Interviewer: The target is a YdhG-like domain-containing protein from Enterococcus: MAKKTPPIDTQAYIDQAAPEAQALLSQLAVLLRKMQPTEEKIKWGQPFFFYKERRASIAAYKEHVSVSFSEDLTPEETNQAKNLGYATGQKRVNIRFDQSIPDELLEEMIKKK

The starting binder is an antibody Fv: VH: QVQLVQSGSEVKKPGASVTVSCKASGYISDDSAVHWVRQAPGQGLEWIGWIYPYIGTTNYGQKFEDRVSMTRETSISTAYMELRSLRSDDTAVYYCLTEELVGNPQEFYWGQGTLVTVSS VL: DIQMTQSPSTLSASVGDRVTITCRASQTISGDLAWYQQKPGKAPNILIYKASTLYNGVPARFSGGGSGTEFTLTISGLQPDDFATYYCQQDYGERWTFGQGTKVEIK

Modelled complex:
């Protein structure tokens, strides 16, 4: 079972993802790079962006993409995401393939911490 | 102050399978990887693979890809490594260890090791 | 896979000596190199990560250097407790590899 070699970088990860996810992943990568990470690399099969003692990662799933953070969302952050129409999970905001990325919400989460 | 406690030693015959467990006794984020490394008697360290318990993603060394499976049971903070179709040269001490990416310094916690002996 | 080659394989030294172990990678690994110490019958202990960063609690006589493809572990003022086998390990790629090990014997 040649499951697949882990991608060598973020672009390789995006290229291996389902076509429906690729635009969102690319937009997320642009946003996270704008936030000036100290390091960007593939860890555990997915792109990670490090900001000193914090990190974010992106991943594609069957019906959405996710942005994950170092800590769980606060109740306030969860409500904020829900009011904007985004599902959440443990440490993550989920973006369906038919949604745009929530730039300001994600930027605020990166900066807050 | 995390401790990884591995299951006890095993004696197996060629062709059998073995499963080694690795349980965390303190808090470990499910957002950290578990690696498995083995060491044959008198030999160096050999990486087998990792599992990322948060979503269950795995990556195995090429030598092991067809024979190893790594799984986890998140509710009891336990990772498992199964090695199938055992041969005598699989005799080794098998270690689990955790890798965290956040914090300074990085945290690496090693299990105590599990001796697996494969003999006819 | 990235091959890691250590030298020497065995090294004999006296207490108080300065010893250096080298590790070469088959391709650049930037600074993504760790050093481990292993004593007989025990799991390895990390000494150095990111080529030169001393792990918490490791004595200051240990130091790491290098980048790219050539790396060193130096022990300044060798102690009896430093009798052990030392391994380098790269974590640049998703597949880790270890050097073959260097056994340090104290005379």

Where does it sit?

Designer: On a patch of strands and loops. Each chain is numbered sequentially, with HC and LC marking the binder's heavy and light chains; unmarked residues are the target's. HC Ala33, HC Trp50, HC Tyr52 and HC Leu101 surround Trp44, while binder carboxylates pair with Lys41, Lys43 and Arg55. All structures and mutation effects here are inferred from computer predictions, not measured.

Interviewer: What happens with leucine in place of HC Glu99 and tyrosine in place of HC Leu101?

Designer: Predicted binding gets much weaker. The glutamate pairs with Lys43, and the original leucine nestles among Lys43, Trp44, Phe48 and Phe50. The variant cannot be placed reliably, so lost charge pairing and crowding are only guesses.

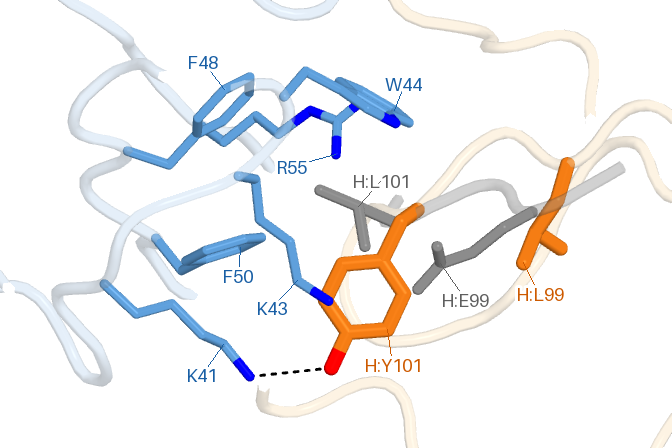
Leucine at HC 99 and tyrosine at HC 101 (old side chains gray, new orange) appear with target Lys43, Trp44 and Phe48 (blue). The close-ups each come from a single predicted structure, whose polar contacts are dashed; the text follows the consensus of the predictions, so the two can differ.

Interviewer: Does it stick better with tyrosine in place of HC Ala33, phenylalanine in place of HC Tyr52 and valine in place of LC Glu94?

Designer: No, modelled binding worsens. Both original HC residues touch Trp44, and the glutamate hydrogen-bonds to Gly45's backbone. The new pose is uncertain, and no single mutation can be blamed.

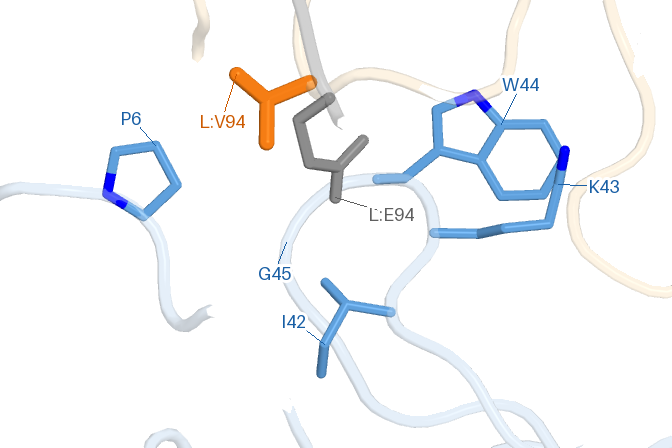
Valine at LC 94 is shown with Pro6, Trp44 and Gly45.

Interviewer: Does phenylalanine in place of HC Tyr52, alone, leave binding unchanged?

Designer: No, predicted binding rises sharply, making this the current lead. The ring keeps Trp44 and adds Gln46, perhaps fitting more snugly without its hydroxyl. HC Ser29 loses its hydrogen bond to Lys91, but HC Tyr27 gains Asp72, and HC Asp31 gains Ser68 and Arg92. The previous setback presumably involves the accompanying mutations.

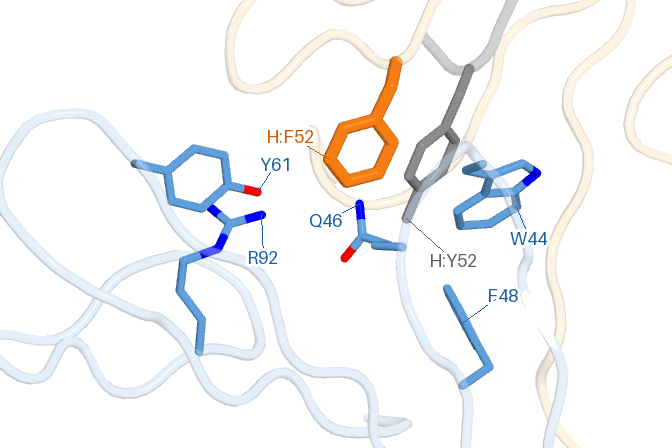
Phenylalanine at HC 52 is shown with Trp44 and Gln46.

Interviewer: Explain the effect of serine in place of HC Asn104, glutamate in place of HC Gln106 and phenylalanine in place of LC Gly93.

Designer: Together they severely impair computed binding. None of the originals holds a stable contact. The glutamate gains a salt bridge to Arg55 and the serine grazes Glu53, but HC Asp30 loses its bond to Gln90, and HC Glu100 its pairing with Lys91.

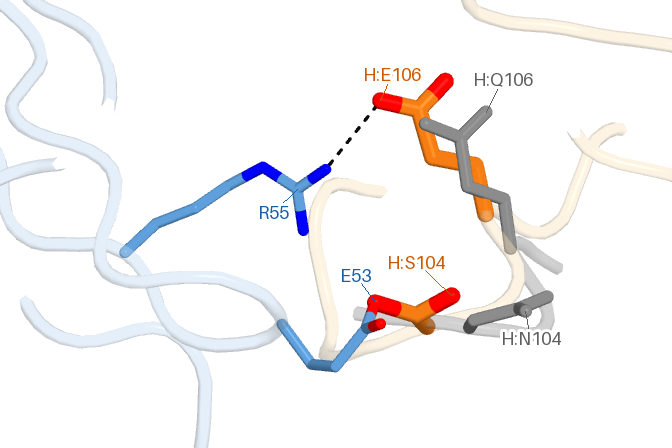
Serine at HC 104 and glutamate at HC 106 appear with Glu53 and Arg55.

Interviewer: What if we go with phenylalanine in place of HC Leu101, asparagine in place of LC Asp91 and aspartate in place of LC Glu94?

Designer: Expected binding gets far weaker. The phenylalanine trades Lys43 for Arg55, and the neutral asparagine gives up a salt bridge to Lys43. The aspartate preserves bonds to the backbone of Trp44 and Gly45. A looser hold on Lys43 may be the cost.

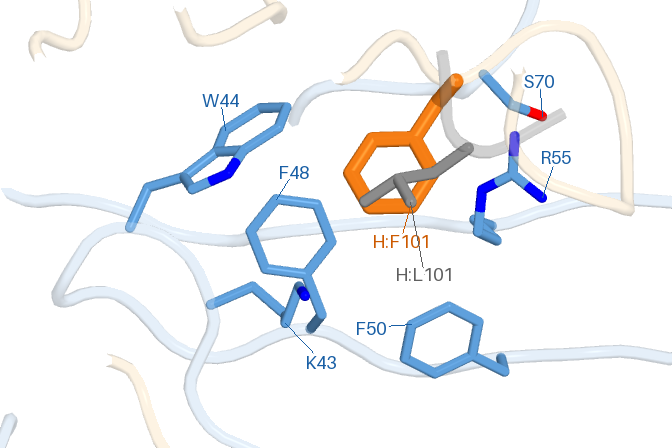
Phenylalanine at HC 101 is shown with Lys43, Trp44, Phe48 and Phe50.

Interviewer: Do isoleucine in place of HC Val102 and aspartate in place of HC Asn104 help it stick?

Designer: No, predicted binding is much worse. The valine only brushes Glu53, Ser70 and Lys91, and the variant has no dependable pose, so the contacts offer no explanation.

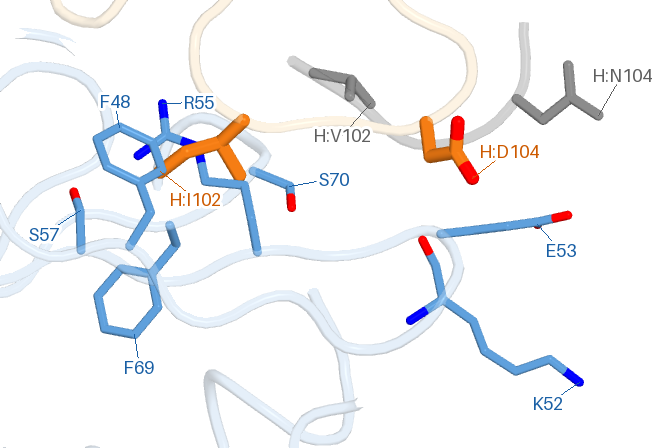
Isoleucine at HC 102 and aspartate at HC 104 are overlaid on the earlier pose, with Glu53, Arg55 and Ser70.

Interviewer: Is binding unchanged with just phenylalanine in place of LC Gly93?

Designer: No, computed binding drops steeply, which could account for the earlier variant containing it. Neither residue consistently touches the target, yet HC Asp31 and HC Glu100 lose contacts with Lys91. Perhaps the loop needs glycine's small size or flexibility.

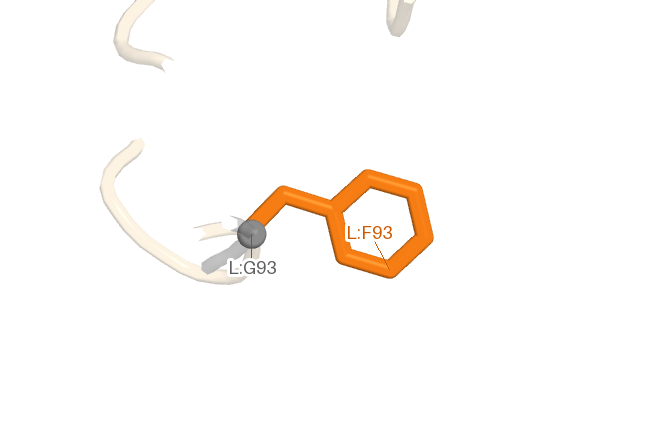
Phenylalanine at LC 93 is shown with no target residue nearby.

Interviewer: Explain what glutamate in place of HC Tyr54, alanine in place of HC Ile55 and tryptophan in place of LC Tyr92 do.

Designer: They greatly impair modelled binding. Both original HC residues rest against Tyr61, and that packing largely disappears, while the tryptophan loses a faint Lys41 contact. The glutamate pairs with Arg92, but HC Asp30 stops doing so. Exchanging salt bridges seems poor compensation for lost hydrophobic contact.

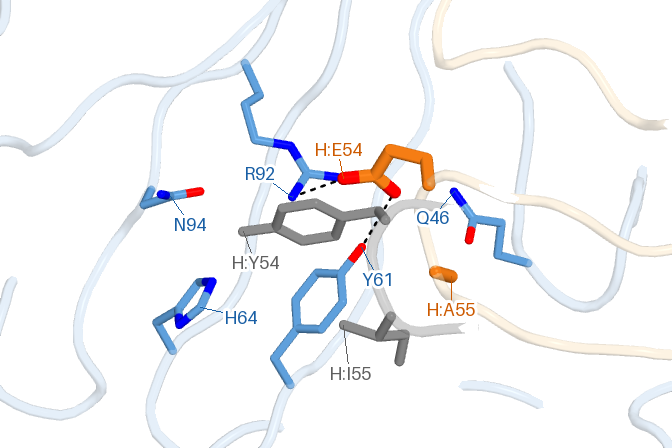
Glutamate at HC 54 and alanine at HC 55 appear with Tyr61 and Arg92.

Interviewer: What happens with valine in place of HC Ala33?

Designer: Predicted binding gets much weaker. Both residues touch Trp44, but the branched valine may nudge the binder aside: despite new contacts elsewhere, HC Asp31 loses Arg55 and Ser68, and HC Tyr27 switches its bond from Asp72 to Gln90.

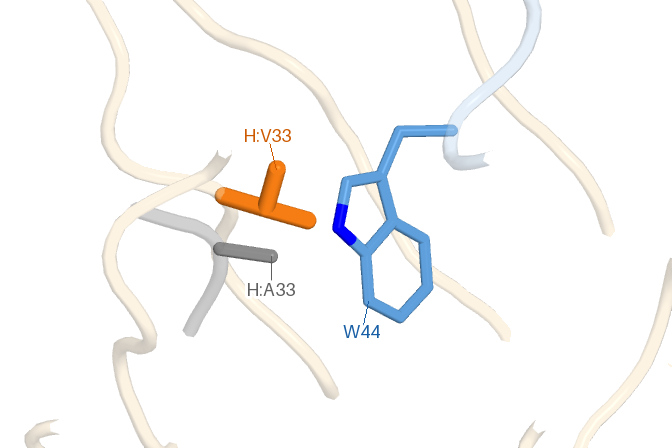
Valine at HC 33 is shown with Trp44.

Interviewer: Does it stick better with leucine in place of HC Pro53 and serine in place of HC Asn104?

Designer: Yes, predicted binding improves, and this becomes the current lead. HC 53 makes no lasting contact either way, the serine only skims Lys52 and Glu53, and LC Asp91 loses its Lys43 salt bridge. The contacts don't explain the gain.

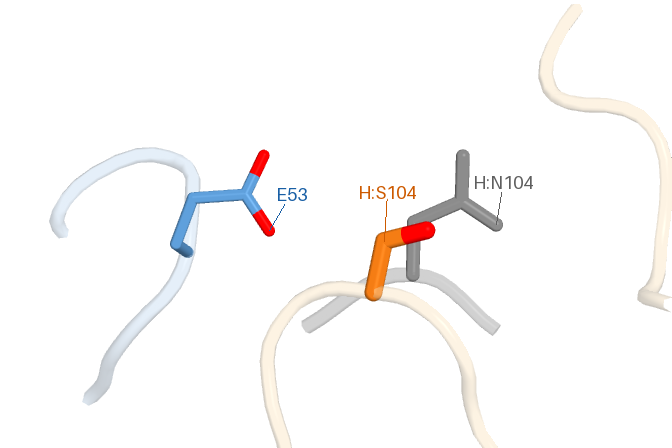
Serine at HC 104 is shown with Glu53.

Interviewer: Do serine in place of HC Trp50 and tyrosine in place of HC Glu100 leave binding unchanged?

Designer: No, modelled binding goes down. Aromatic packing against Trp44 gives way to a hydrogen bond, probably a poor substitute, while neither residue at HC 100 holds the target steadily. The binder shifts, and HC Asp30 leaves Arg92 for Lys91, near the like-charged Asp72.

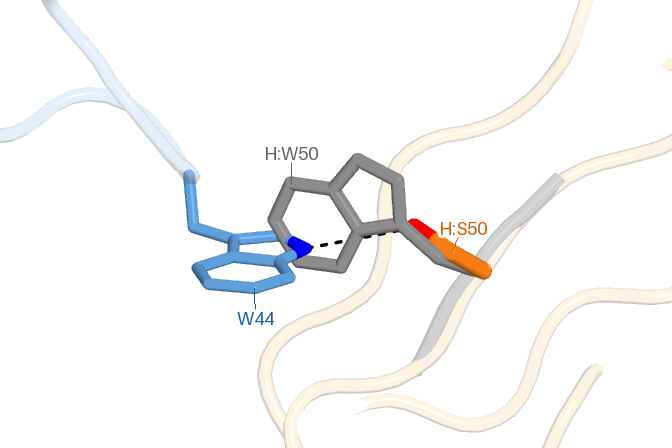
Serine at HC 50 appears with Trp44, the old binder overlaid on the new pose.

Interviewer: Explain what asparagine in place of HC Ser29 does.

Designer: It strongly impairs computed binding. Serine sits against Lys91, whereas asparagine merely grazes it and Arg55. HC Tyr54 gains a bond to Arg92, but HC Tyr27 loses Asp72 and HC Asp30 loses Arg92, suggesting that the larger side chain unsettles its loop.

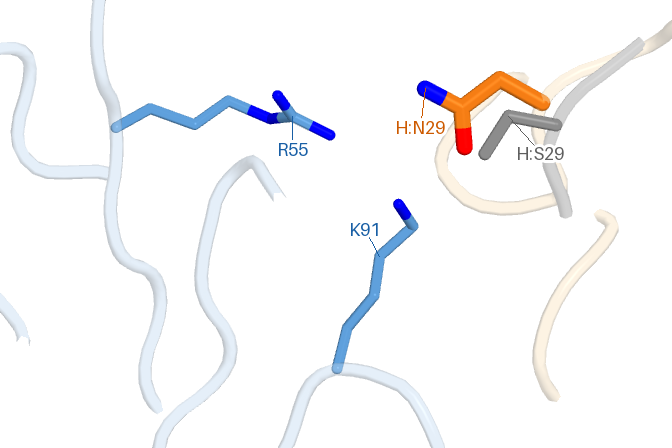
Asparagine at HC 29 appears with Arg55 and Lys91, the old binder overlaid on the new pose.

Interviewer: What if we restore tyrosine in place of HC Phe52 and asparagine in place of HC Ser104?

Designer: Expected binding gets far weaker. The ring still meets Trp44 and Gln46, but HC Asp31 and HC Leu101 lose their bonds to Arg55. That fits the earlier preference for phenylalanine, though the asparagine may contribute.

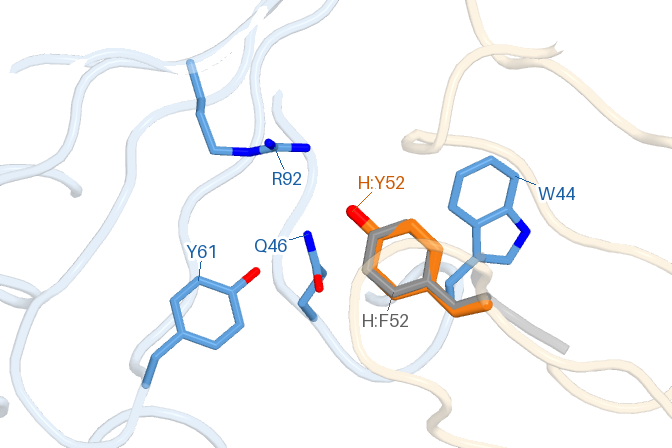
Tyrosine at HC 52 is shown with Trp44 and Gln46.

Interviewer: Does threonine in place of HC Glu99 tighten binding?

Designer: No, predicted binding is far worse. Glutamate pairs with Lys43 and both touches and hydrogen-bonds to Trp44. Threonine keeps none of this, and the binder moves. Reach and charge probably both matter.

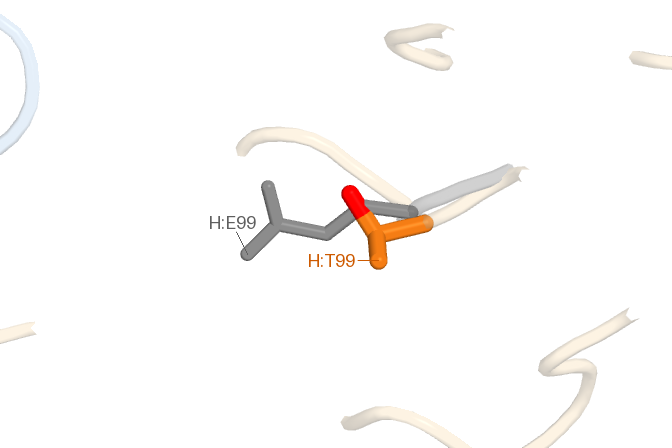
Threonine at HC 99 appears with no target residue nearby, the old binder overlaid on the new pose.

Interviewer: Does glutamine in place of HC Asp30 leave binding unchanged?

Designer: No, computed binding falls. Aspartate pairs with Arg92 and lies against Gln90, bonding to it through its own backbone. Neutral glutamine retains only a glancing Gln90 contact.

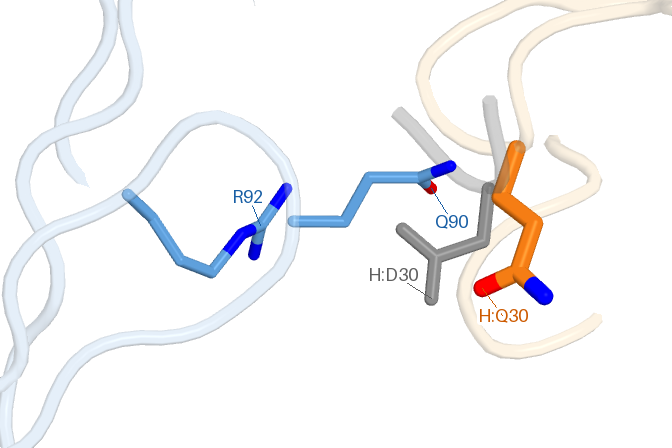
Glutamine at HC 30 is shown with Gln90 and Arg92.

Interviewer: Explain what glycine in place of HC Asp30 does.

Designer: It impairs modelled binding, although the backbone bond to Gln90 survives. Both replacements forfeit the Arg92 salt bridge and close packing with Gln90, so the aspartate side chain itself appears to matter.

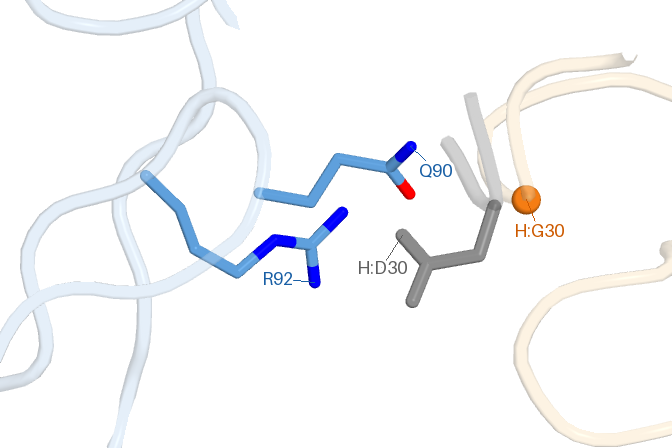
Glycine at HC 30 is shown with Gln90 and Arg92.

Interviewer: What happens with threonine in place of HC Ile28, glutamate in place of HC Gln106 and aspartate in place of LC Glu94?

Designer: Predicted binding improves, giving the current lead. The threonine's backbone and HC Tyr27 gain hydrogen bonds to Gln90, while HC 106 stays disengaged. The shorter aspartate gives up Ile42 but still bonds to the backbone of Trp44 and Gly45. The Gln90 bonds may be responsible, but no mutation is isolated.

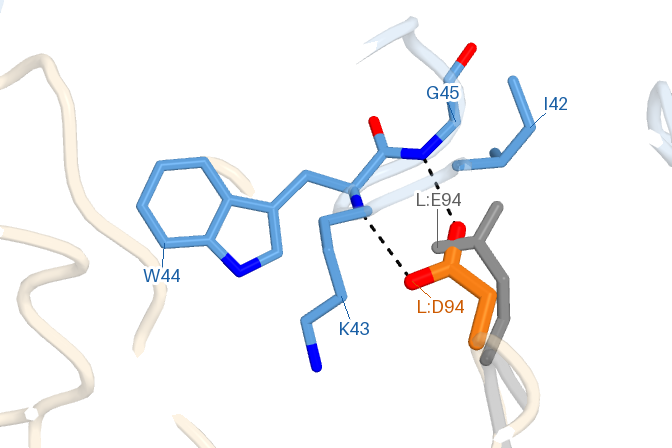
Aspartate at LC 94 is shown with Ile42, Lys43, Trp44 and Gly45.

Interviewer: Which design is best overall?

Designer: That one, predicted to bind far better than the start. It carries HC Thr28, HC Phe52, HC Leu53, HC Ser104, HC Glu106 and LC Asp94: VH: QVQLVQSGSEVKKPGASVTVSCKASGYTSDDSAVHWVRQAPGQGLEWIGWIFLYIGTTNYGQKFEDRVSMTRETSISTAYMELRSLRSDDTAVYYCLTEELVGSPEEFYWGQGTLVTVSS VL: DIQMTQSPSTLSASVGDRVTITCRASQTISGDLAWYQQKPGKAPNILIYKASTLYNGVPARFSGGGSGTEFTLTISGLQPDDFATYYCQQDYGDRWTFGQGTKVEIK

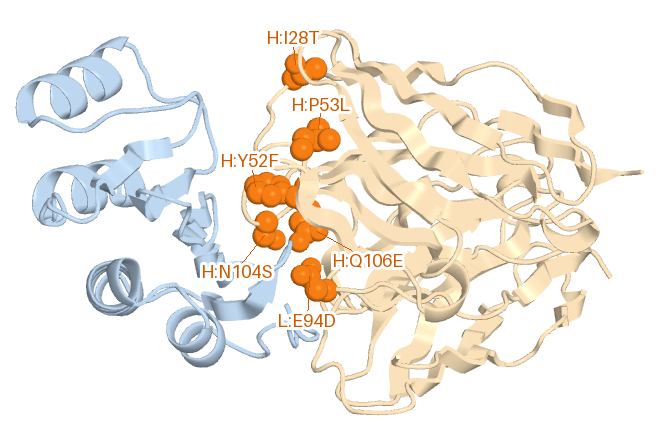
The final complex shows the target in pale blue, the binder in pale orange and mutated side chains as orange spheres.

Interviewer: What does this target want from a binder?

Designer: The predictions favor a close hydrophobic fit around Trp44: small HC Ala33, aromatic HC Trp50, hydroxyl-free HC Phe52 and aliphatic HC Leu101, with HC Tyr54 and HC Ile55 covering Tyr61. They also favor acids facing the basic residues: HC Glu99 for Lys43, HC Asp30 for Arg92, and HC Asp31 for Arg55 and Arg92. Another, at LC 94, holds the backbone of Trp44 and Gly45.

Single mutations give the firmest warnings: avoid extra bulk at HC 29, HC 33 and LC 93, and keep the charges at HC 30 and HC 99. Combined mutations also argue against shrinking the side chains that cover Trp44 and Tyr61, even in exchange for a new polar contact.